# Editing an antibody Fv against FlbT

The target was the putative flagellum biosynthesis repressor protein FlbT from Alphaproteobacteria.

Target sequence (residues cited without a prefix): MPLKLTLRRNEKILIGNAVLQNGDAKSEFVVLNHVPVLREKDMMTEEQADTVAKKIYYTILNMYVSPEQERSFHNFYFLLLKQMLVMPLGDEGLDLMMETSEHIIAGDHYKALKSCKKLIDYEAEVLSHGE

Starting Fv (heavy chain H:, light chain L:, each numbered sequentially): VH: EVQLQQSGAELVKPGASVKLSCTASGFSFDAILLHWVKQRPEKGLEWIGRILVEVDLTKYDPKFQDKATITADTSSNTAYLQLSSLTSEDTAVYYCAGLGKDGVFYWGQGTTLTVSS VL: DIQMTQSPASLSASVGETVTITCRASGNIEDDLAWYQQKQGKSPQLLVYNADKLADGVPSRFSGSGSGTQYSLKINSLQPEDFGSYYCQHSSGFLITFGGGTKLEIK

Backbone model:
């Protein structure tokens, strides 16, 4: 199904394995085939991944955009998951970790990214109250 | 080829415990998500719970929380279902099912458990 | 928690007829629904996944449809090997939920 995109001036977007930056004016276009697409707000750099949940997100992102390296990122995901399991997370955190893992095993990395964003938010809430 | 091989039929007395096994092979990734399902004679399918084998993370239906314990051995890709304080209500066929790539579940052949005096 | 209501509980039909089995979810399940066939004494066999996608080797007389909270399995031109029990299944990140099942018997 074609994907219609509207970009703001200077907005960055990932399409396939390319990062594009829009020019000085609003742009509209349609992506005609199935490729990875990530808006700027969904991008994350390695430096930005400064919590366990964010590192998990970054790892899933690499699976999504680099399918040839998926197996090694799979292994790294489960190492990070073990680190997160030592944290004092409640049932909601455990359920989000299970949901994210289910999507990764099923090969649906986009849905895994979405559930992992909820996990990042949950981690932030837990850590802010446990200081 | 994806395969789930379950342990053989069990005949046990009320009040005992039993441990059923399910060994997985042929899945695309090292990590395996395995489910256990109960089916009593002439009844429907009841989900017991699941385990993410690599990290030993489990989830149970509340109905089975005090009846069932799911464990795994990562080195052999084997999951176990332990059932405690057996009664006639536990007489059933028990299936394991594994989530594969593309979201497809693969089912084991089932293990018949009979609880009888 | 999502509940799955499957109907009918039993169904009798003749060879060559078309039958439809339905599942209603208590909330939107976004096409995360599978249909299984189970012959007596056998494990469940996948027929349809993601609401409308046929599993490999399943005859084209089977079809799944629906969206949101309402889903159906249709069997065109019923064959003798099609009788047995049918289950819908929803899987969330937390739980698996089965419909109550439909026993399909040949007249």
């Amino acid at each position: 199904m074609p994907l219609k995109l509207t970009l703001r001036r200077n907005e960055k977007i990932l399409i396939g394995n390319a990062v594009l930056q829009n020019g000085d004016a609003k742009s509209e276009f349609v992506v005609l085939n199935h490729v990875p697409v990530l808006r700027e707000k969904d991008m994350m750099t390695e430096e930005q991944a400064d919590t366990v949940a964010k590192k998990i997100y970054y790892t899933i992102l690499n699976m999504y955009v680099s399918p040839e390296q998926e197996r090694s990122f799979h292994n790294f995901y489960f190492l990070l998951l073990k680190q997160m399991l030592v944290m004092p997370l409640g049932d909601e955190g455990l359920d989000l970790m299970m949901e994210t893992s289910e999507h990764i095993i099923a090969g649906d990395h986009y849905k895994a990214l979405k559930s992992c964003k909820k996990l990042i938010d949950y981690e932030a809430e837990v850590l802010s109250h446990g200081e | 080829e994806v395969q789930l091989q379950q342990s053989g039929a069990e005949l046990v007395k009320p009040g005992a415990s039993v441990k059923l096994s399910c060994t997985a092979s042929g899945f695309s990734f090292d990590a395996i998500l395995l489910h256990w399902v109960k089916q009593r004679p002439e009844k429907g399918l009841e989900w017991i719970g699941r385990i993410l084998v690599e990290v030993d993370l489990t989830k149970y239906d509340p109905k089975f929380q005090d009846k069932a314990t799911i464990t795994a051995d990562t080195s052999s890709n084997t999951a176990y279902l332990q059932l405690s304080s057996l009664t006639s209500e536990d007489t059933a066929v028990y299936y394991c099912a594994g989530l594969g790539k593309d979201g497809v579940f693969y089912w084991g052949q089932g293990t018949t458990l009979t609880v009888s005096s | 928690d999502i509940q799955m209501t499957q109907s009918p509980a039993s169904l009798s039909a003749s060879v060559g007829e078309t039958v439809t089995i339905t599942c209603r979810a208590s909330g939107n399940i976004e096409d995360d629904l599978a249909w299984y066939q189970q012959k007596q004494g056998k494990s469940p066999q996948l027929l349809v996944y993601n609401a409308d996608k046929l599993a490999d080797g399943v005859p084209s007389r089977f079809s799944g449809s629906g969206s949101g909270t309402q889903y159906s399995l249709k069997i065109n031109s019923l064959q003798p090997e099609d009788f047995g029990s049918y289950y819908c299944q929803h899987s969330s990140g937390f739980l698996i939920t089965f419909g109550g099942g439909t026993k399909l018997e040949i007249k």

All structures and binding effects described here were computed, and only experiments could confirm them.

## Mutant 1: H:F29→H/H:D102→A

The double edit H:F29→H/H:D102→A was predicted to leave binding about the same, so the starting design remained the parent sequence. In CDR-H1, H:F29 had rested against target residues E70 and H74, whereas histidine only grazed R71. In CDR-H3, alanine kept the hydrogen bond that H:D102 had made with A106. That bond joined two backbones and did not require the aspartate side chain.

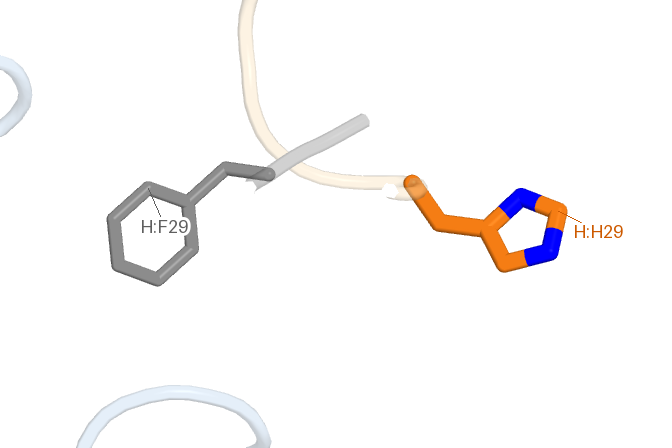
The H:F29→H site, with the old binder laid onto the new pose, the old side chain gray and the new one orange; target residues, blue in other close-ups, were too distant to draw. The close-ups each come from a single predicted structure, whose polar contacts are dashed; only those that persist from model to model count as bonds in the text.

## Mutant 2: H:S28→K/L:G93→L

H:S28→K/L:G93→L was computed to be highly unfavorable and was discarded. H:S28 had made only marginal contact with R71, while the backbone of L:G93, in CDR-L3, had hydrogen-bonded to E102. The mutant could not be placed reliably on the target, so there were no new contacts to explain the result or to assign it to either edit.

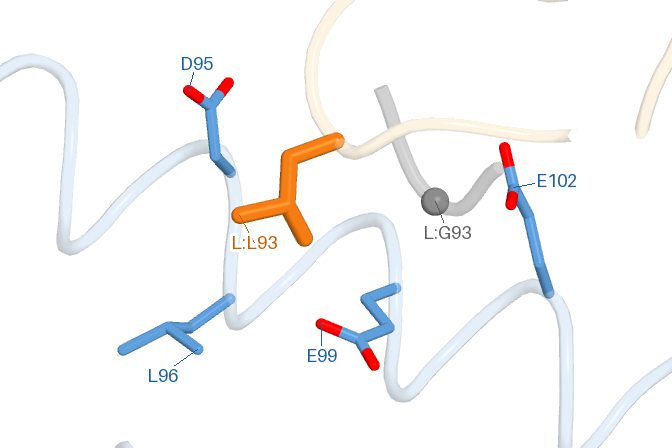
L:G93→L with target residues D95, L96, E99 and E102.

## Mutant 3: H:S28→K/H:G100→V

The mutant carrying H:S28→K/H:G100→V underperformed in silico and was not kept. The lysine found no stable partner. Valine in CDR-H3 merely brushed I105, where glycine had brushed both I105 and A106. Although H:L52 gained contact with S101, H:F29 lost E70 and H74, and H:A31 lost F78. This suggested that CDR-H1 had been displaced, though either edit could have been responsible.

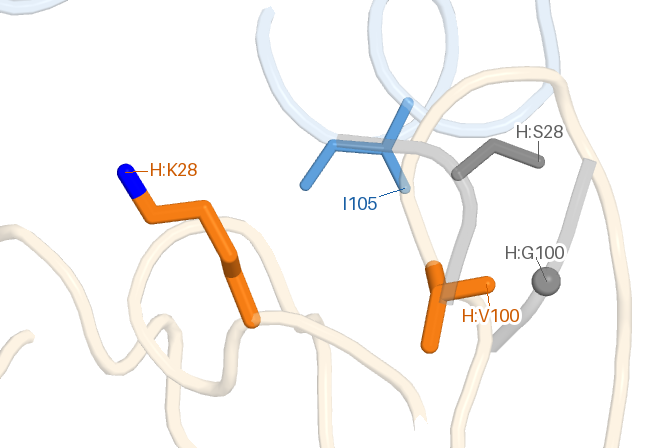
H:G100→V and H:S28→K with target residue I105.

## Mutant 4: H:L33→V/H:G103→Y

H:L33→V/H:G103→Y was expected to enhance affinity, and this mutant became the parent sequence. In CDR-H3, glycine had scarcely reached A106. Tyrosine lay against target H103, A106 and D108 and hydrogen-bonded to the histidine, a natural role for a broad ring with a polar tip. In CDR-H1, valine kept the leucine's contact with E102 and added I105.

The new packing probably outweighed the loss of H:F29 contacts with E70 and H74, although the contributions of the two edits were not separated.

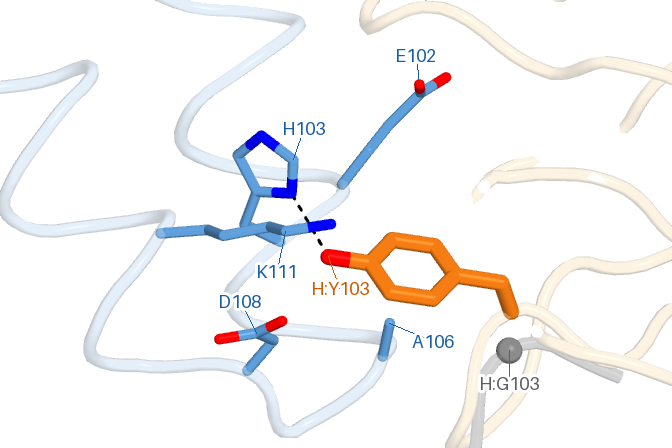
H:G103→Y with target residues E102, H103, A106, D108 and K111.

## Mutant 5: H:I32→M/H:K101→R

Computed binding was essentially unchanged by H:I32→M/H:K101→R, and the parent sequence stood. Methionine in CDR-H1 lost the isoleucine's faint contact with I105. Arginine in CDR-H3 formed a salt bridge with E70, whereas lysine had only skimmed I105 and A106. CDR-H2 gained some packing, but a salt bridge between H:D30 and R71 disappeared, so gains and losses may have cancelled.

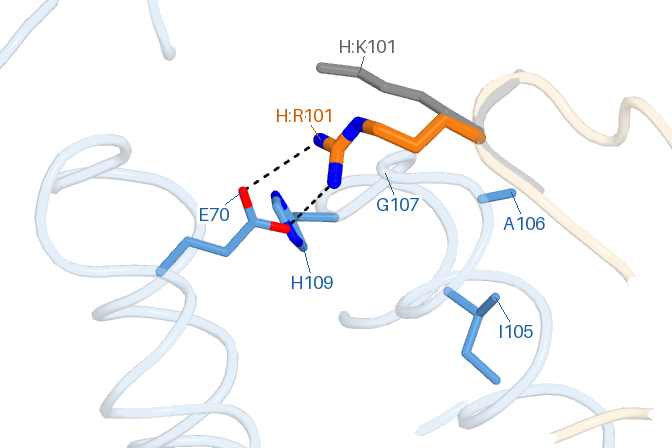
H:K101→R with target residues E70, I105, A106, G107 and H109.

## Mutant 6: H:D102→R/H:Y103→H

H:D102→R/H:Y103→H was predicted to destabilize the complex and was dropped. Arginine preserved the backbone hydrogen bond to A106, as alanine had earlier. The new histidine still lay against A106 but lacked the tyrosine's contacts with target H103 and D108, including the hydrogen bond. Its shorter reach was a plausible cause. The neighboring charge reversal could also have mattered, however, and H:D30 and H:A31 lost their respective contacts with R71 and F78.

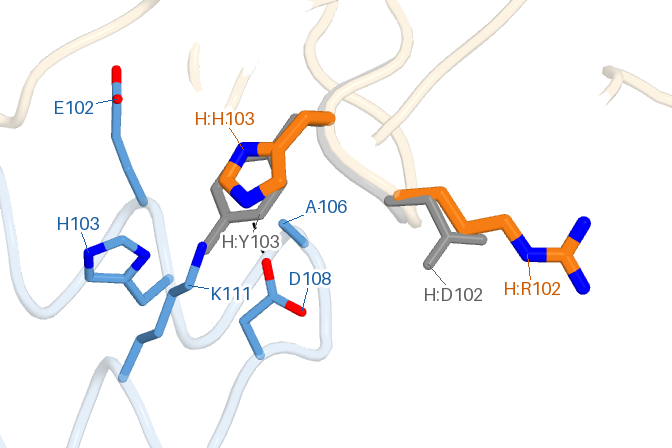
H:Y103→H and H:D102→R with target residues E102, H103, A106, D108 and K111.

## Mutant 7: H:V55→D/L:F94→Y

With H:V55→D/L:F94→Y, the Fv was predicted to bind far worse, and neither edit was retained. H:V55, in CDR-H2, had nestled against L81, K82 and L85. Aspartate kept only L85, while nearby H:E54 lost F78 and H:L57 lost target L94 and M98. In CDR-L3, the aromatic side chain shifted its contact from D95 to E99.

A carboxylate is costly to strip of water, and leucine side chains offer it no hydrogen bonds in return. That mismatch probably loosened CDR-H2, though a contribution from the tyrosine could not be excluded.

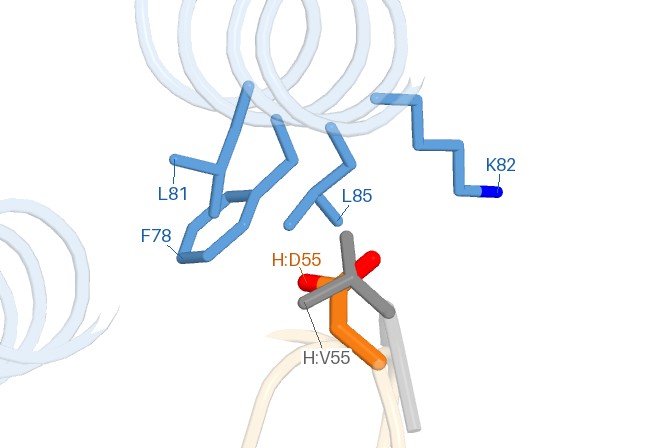
H:V55→D with target residues F78, L81, K82 and L85.

## Mutant 8: H:D30→T/L:G93→K

H:D30→T/L:G93→K performed on a par with the parent sequence in silico and was not adopted. Threonine in CDR-H1 gave up the salt bridge to R71 for a glancing contact with F78. Lysine settled against E99, where glycine had only skirted M98, E99 and E102, but it also approached the like charge of K118. The added packing may have been offset by these electrostatic costs.

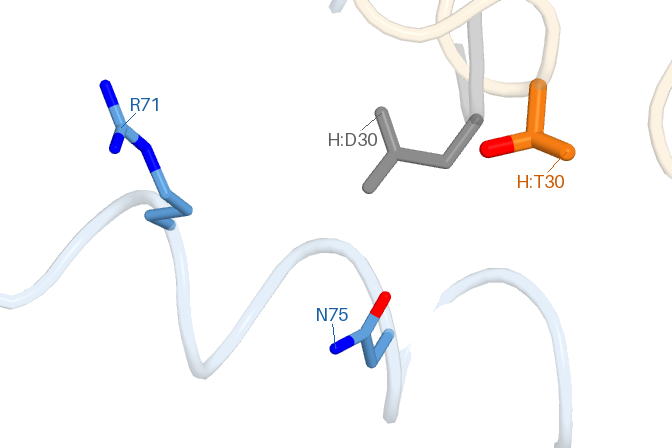
H:D30→T with target residues R71 and N75.

## Mutant 9: L:S92→K/L:G93→Y

The adjacent CDR-L3 edits L:S92→K/L:G93→Y were computed to be roughly neutral, leaving the parent sequence in place. Lysine, like serine before it, hardly engaged E102. Tyrosine went beyond the glycine's light contacts, covering D95 and E99 and making a backbone hydrogen bond to E102. Losses in CDR-H2 may have balanced this gain: H:L52 left F78, H:L57 left target L94, and the salt bridge from H:E54 to K82 opened.

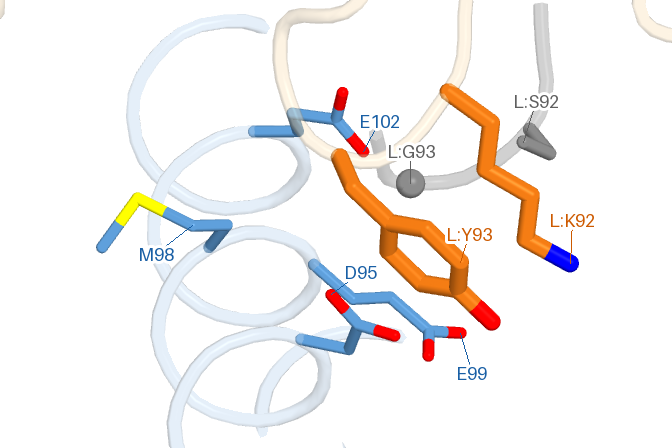
L:G93→Y and L:S92→K with target residues D95, M98, E99 and E102.

## Mutant 10: L:G93→K/L:F94→L

L:G93→K/L:F94→L was predicted to stabilize the complex, and both edits entered the parent sequence. In place of the loosely engaged glycine, lysine lay against D95, formed a salt bridge with it and hydrogen-bonded through its backbone to E102. Leucine contacted M98 and E102, whereas phenylalanine had sat on D95. H:Y103 also gained packing with E102 and a hydrogen bond to D108, although CDR-H2 lost some contacts, including its salt bridge to K82.

The same lysine had brought no net benefit in mutant 8, where phenylalanine remained beside it. The smaller leucine may therefore have opened access to D95, although the additional edit in mutant 8 clouded the comparison.

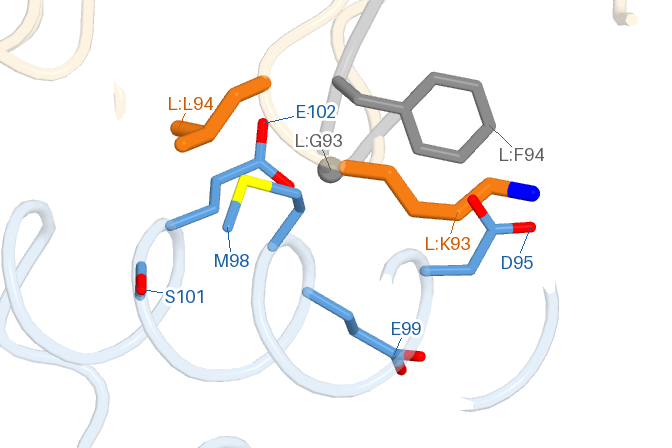
L:F94→L and L:G93→K with target residues D95, M98, E99, S101 and E102, the old binder laid onto the new pose.

## Mutant 11: H:L52→S/L:S91→N

Little change in affinity was expected from H:L52→S/L:S91→N, and the edits were set aside. H:L52 had leaned on F78 and M98, but serine only grazed M98. Asparagine in CDR-L3 lost the hydrogen bond from L:S91 to E102. Among several shifts elsewhere, salt bridges formed from H:R50 to E102 and from H:K59 to D95, which may have compensated.

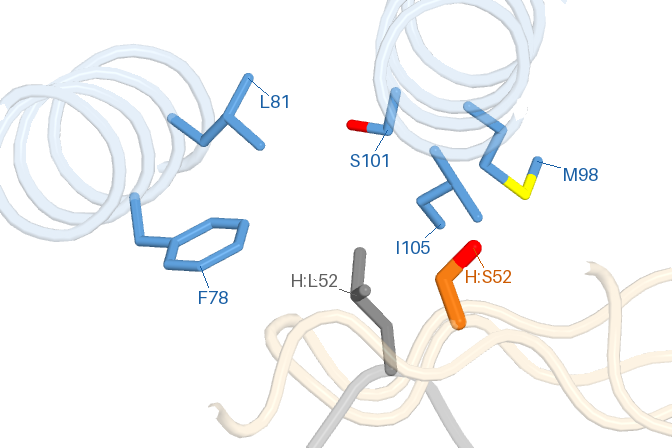
H:L52→S with target residues F78, L81, M98, S101 and I105.

## Mutant 12: H:L52→G/H:V55→R

H:L52→G/H:V55→R underperformed severely in silico and was rejected. In the parent sequence, these two CDR-H2 side chains had together covered F78, L81, K82, L85 and M98. No dependable bound structure emerged for the mutant. The likely explanation, inferred from the old contacts alone, was that removing one nonpolar side chain and making the other long and charged left this largely hydrophobic patch poorly matched.

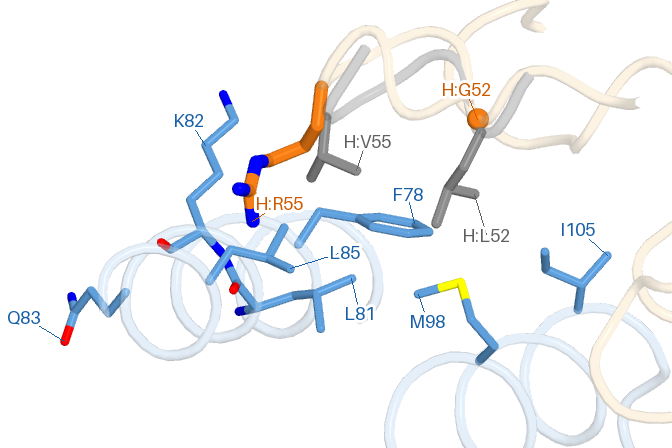
H:V55→R and H:L52→G, laid onto the earlier design's pose, with target residues including F78, L81, K82, L85 and M98.

## Mutant 13: H:R50→E/L:S91→L

The H:R50→E/L:S91→L mutant was predicted to bind about as well as the parent sequence, which was retained. Glutamate in CDR-H2 sat more closely against M98 than arginine had, but brought its negative charge near E102. Leucine could not replace the serine's hydrogen bond to E102, and L:K93 lost its salt bridge to D95. New packing by H:A31 and H:L52, with a restored salt bridge from H:E54 to K82, possibly made up the difference.

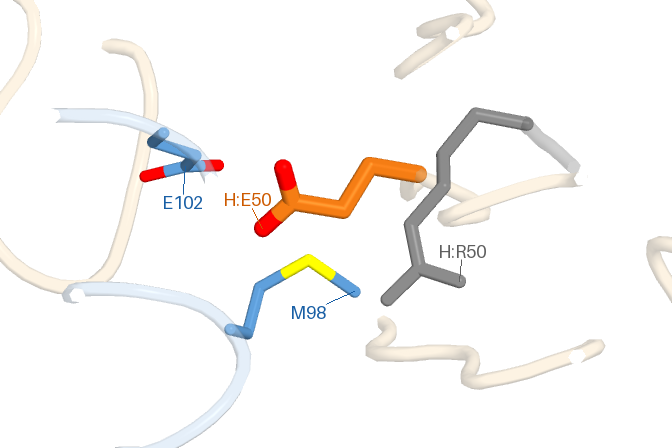
H:R50→E with target residues M98 and E102.

## Mutant 14: H:V55→D/H:K101→M

H:V55→D/H:K101→M was expected to reduce affinity sharply and was not carried forward. Its position on the target was too uncertain to interpret. H:K101 had been only lightly engaged with I105 and A106, while H:V55 had been seated against L81, K82 and L85. Taken with mutants 7 and 12, the result pointed to the charged replacement of valine as the likelier cause, though that edit was never tested alone.

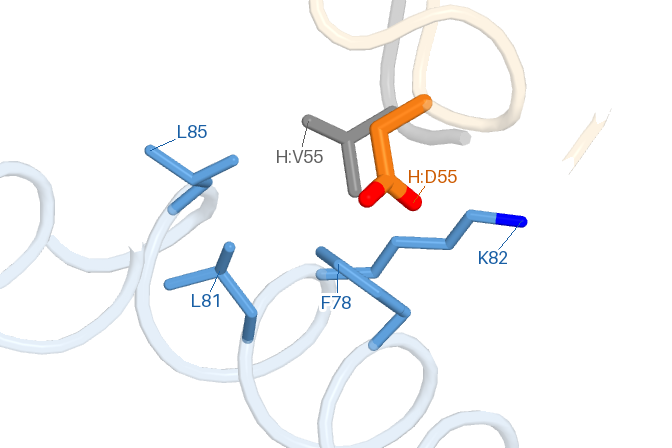
H:V55→D, laid onto the earlier design's pose, with target residues F78, L81, K82 and L85.

## Mutant 15: H:L99→Y/L:L94→H

The pair H:L99→Y/L:L94→H was computed to be unfavorable, so the parent sequence was kept. In CDR-H3, tyrosine retained the leucine's contact with E102 but lost I105. Histidine kept M98 and E102, added D95 and E99, and hydrogen-bonded to E102 and the E99 backbone. Despite further packing gains in the heavy chain, L:S91 lost its hydrogen bond to E102, H:Y103 its packing there, and L:K93 its salt bridge to D95. The new interactions apparently did not repay those they displaced.

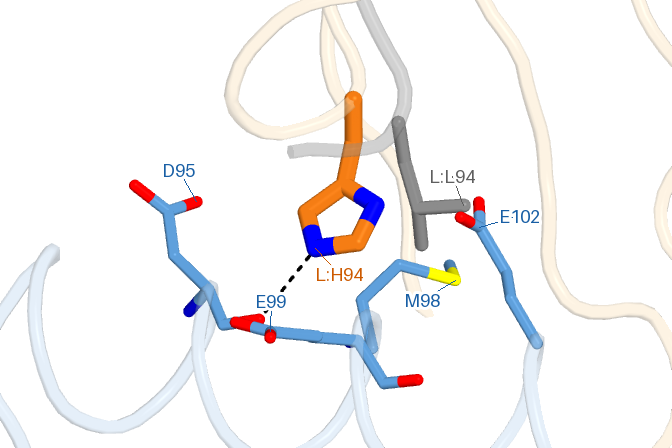
L:L94→H with target residues D95, M98, E99 and E102, the old binder laid onto the new pose.

## The resulting Fv

The best design overall was mutant 10, which carried H:L33→V/H:G103→Y/L:G93→K/L:F94→L. It was predicted to bind far better than the starting design, and its interface was modelled with confidence.

Final sequence: VH: EVQLQQSGAELVKPGASVKLSCTASGFSFDAIVLHWVKQRPEKGLEWIGRILVEVDLTKYDPKFQDKATITADTSSNTAYLQLSSLTSEDTAVYYCAGLGKDYVFYWGQGTTLTVSS VL: DIQMTQSPASLSASVGETVTITCRASGNIEDDLAWYQQKQGKSPQLLVYNADKLADGVPSRFSGSGSGTQYSLKINSLQPEDFGSYYCQHSSKLLITFGGGTKLEIK

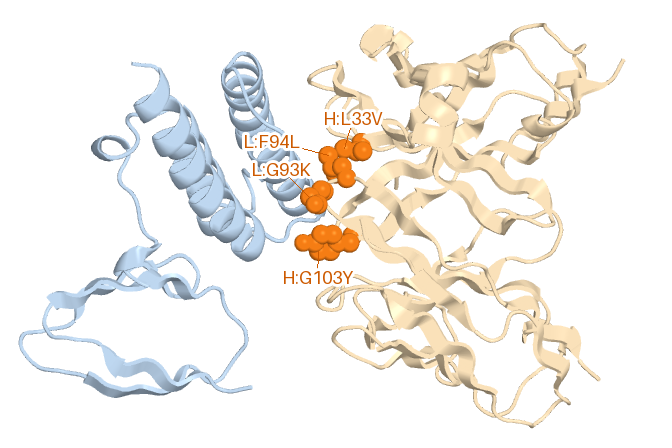
The whole final complex, with the target pale blue, the binder pale orange and the side chains that differ from the start as orange spheres.

## What the predictions favored against FlbT

The predictions favored nonpolar CDR-H2 side chains over the target patch formed by F78, L81, L85 and M98. A compact hydrophobic residue at H:V55 appeared most important. H:L52 and H:L57 supported it, although serine was tolerated in place of H:L52 in one pairing. Nearby, the aliphatic H:V33 and H:L99 covered I105.

On the more polar surface, the preferred design used a hydrogen-bonding aromatic residue, H:Y103, against target H103, A106 and D108. It paired a positive L:K93 at D95 with an aliphatic L:L94 at M98 and E102, and kept the acidic H:E54 against F78 and L:D32 opposite K111. L:S91 and the CDR-L3 backbone hydrogen-bonded to E102, while H:D102 held A106 through its backbone with every side chain tried.

The clearest thing to avoid was a charge at H:V55. The predictions also argued against the combinations that put histidine in place of H:Y103 or L:L94, and against both that put lysine at H:S28. Because all edits came in pairs, these preferences for single positions remained inferences. Added contacts were often accompanied by losses in another loop, so each edit was best judged across the whole interface.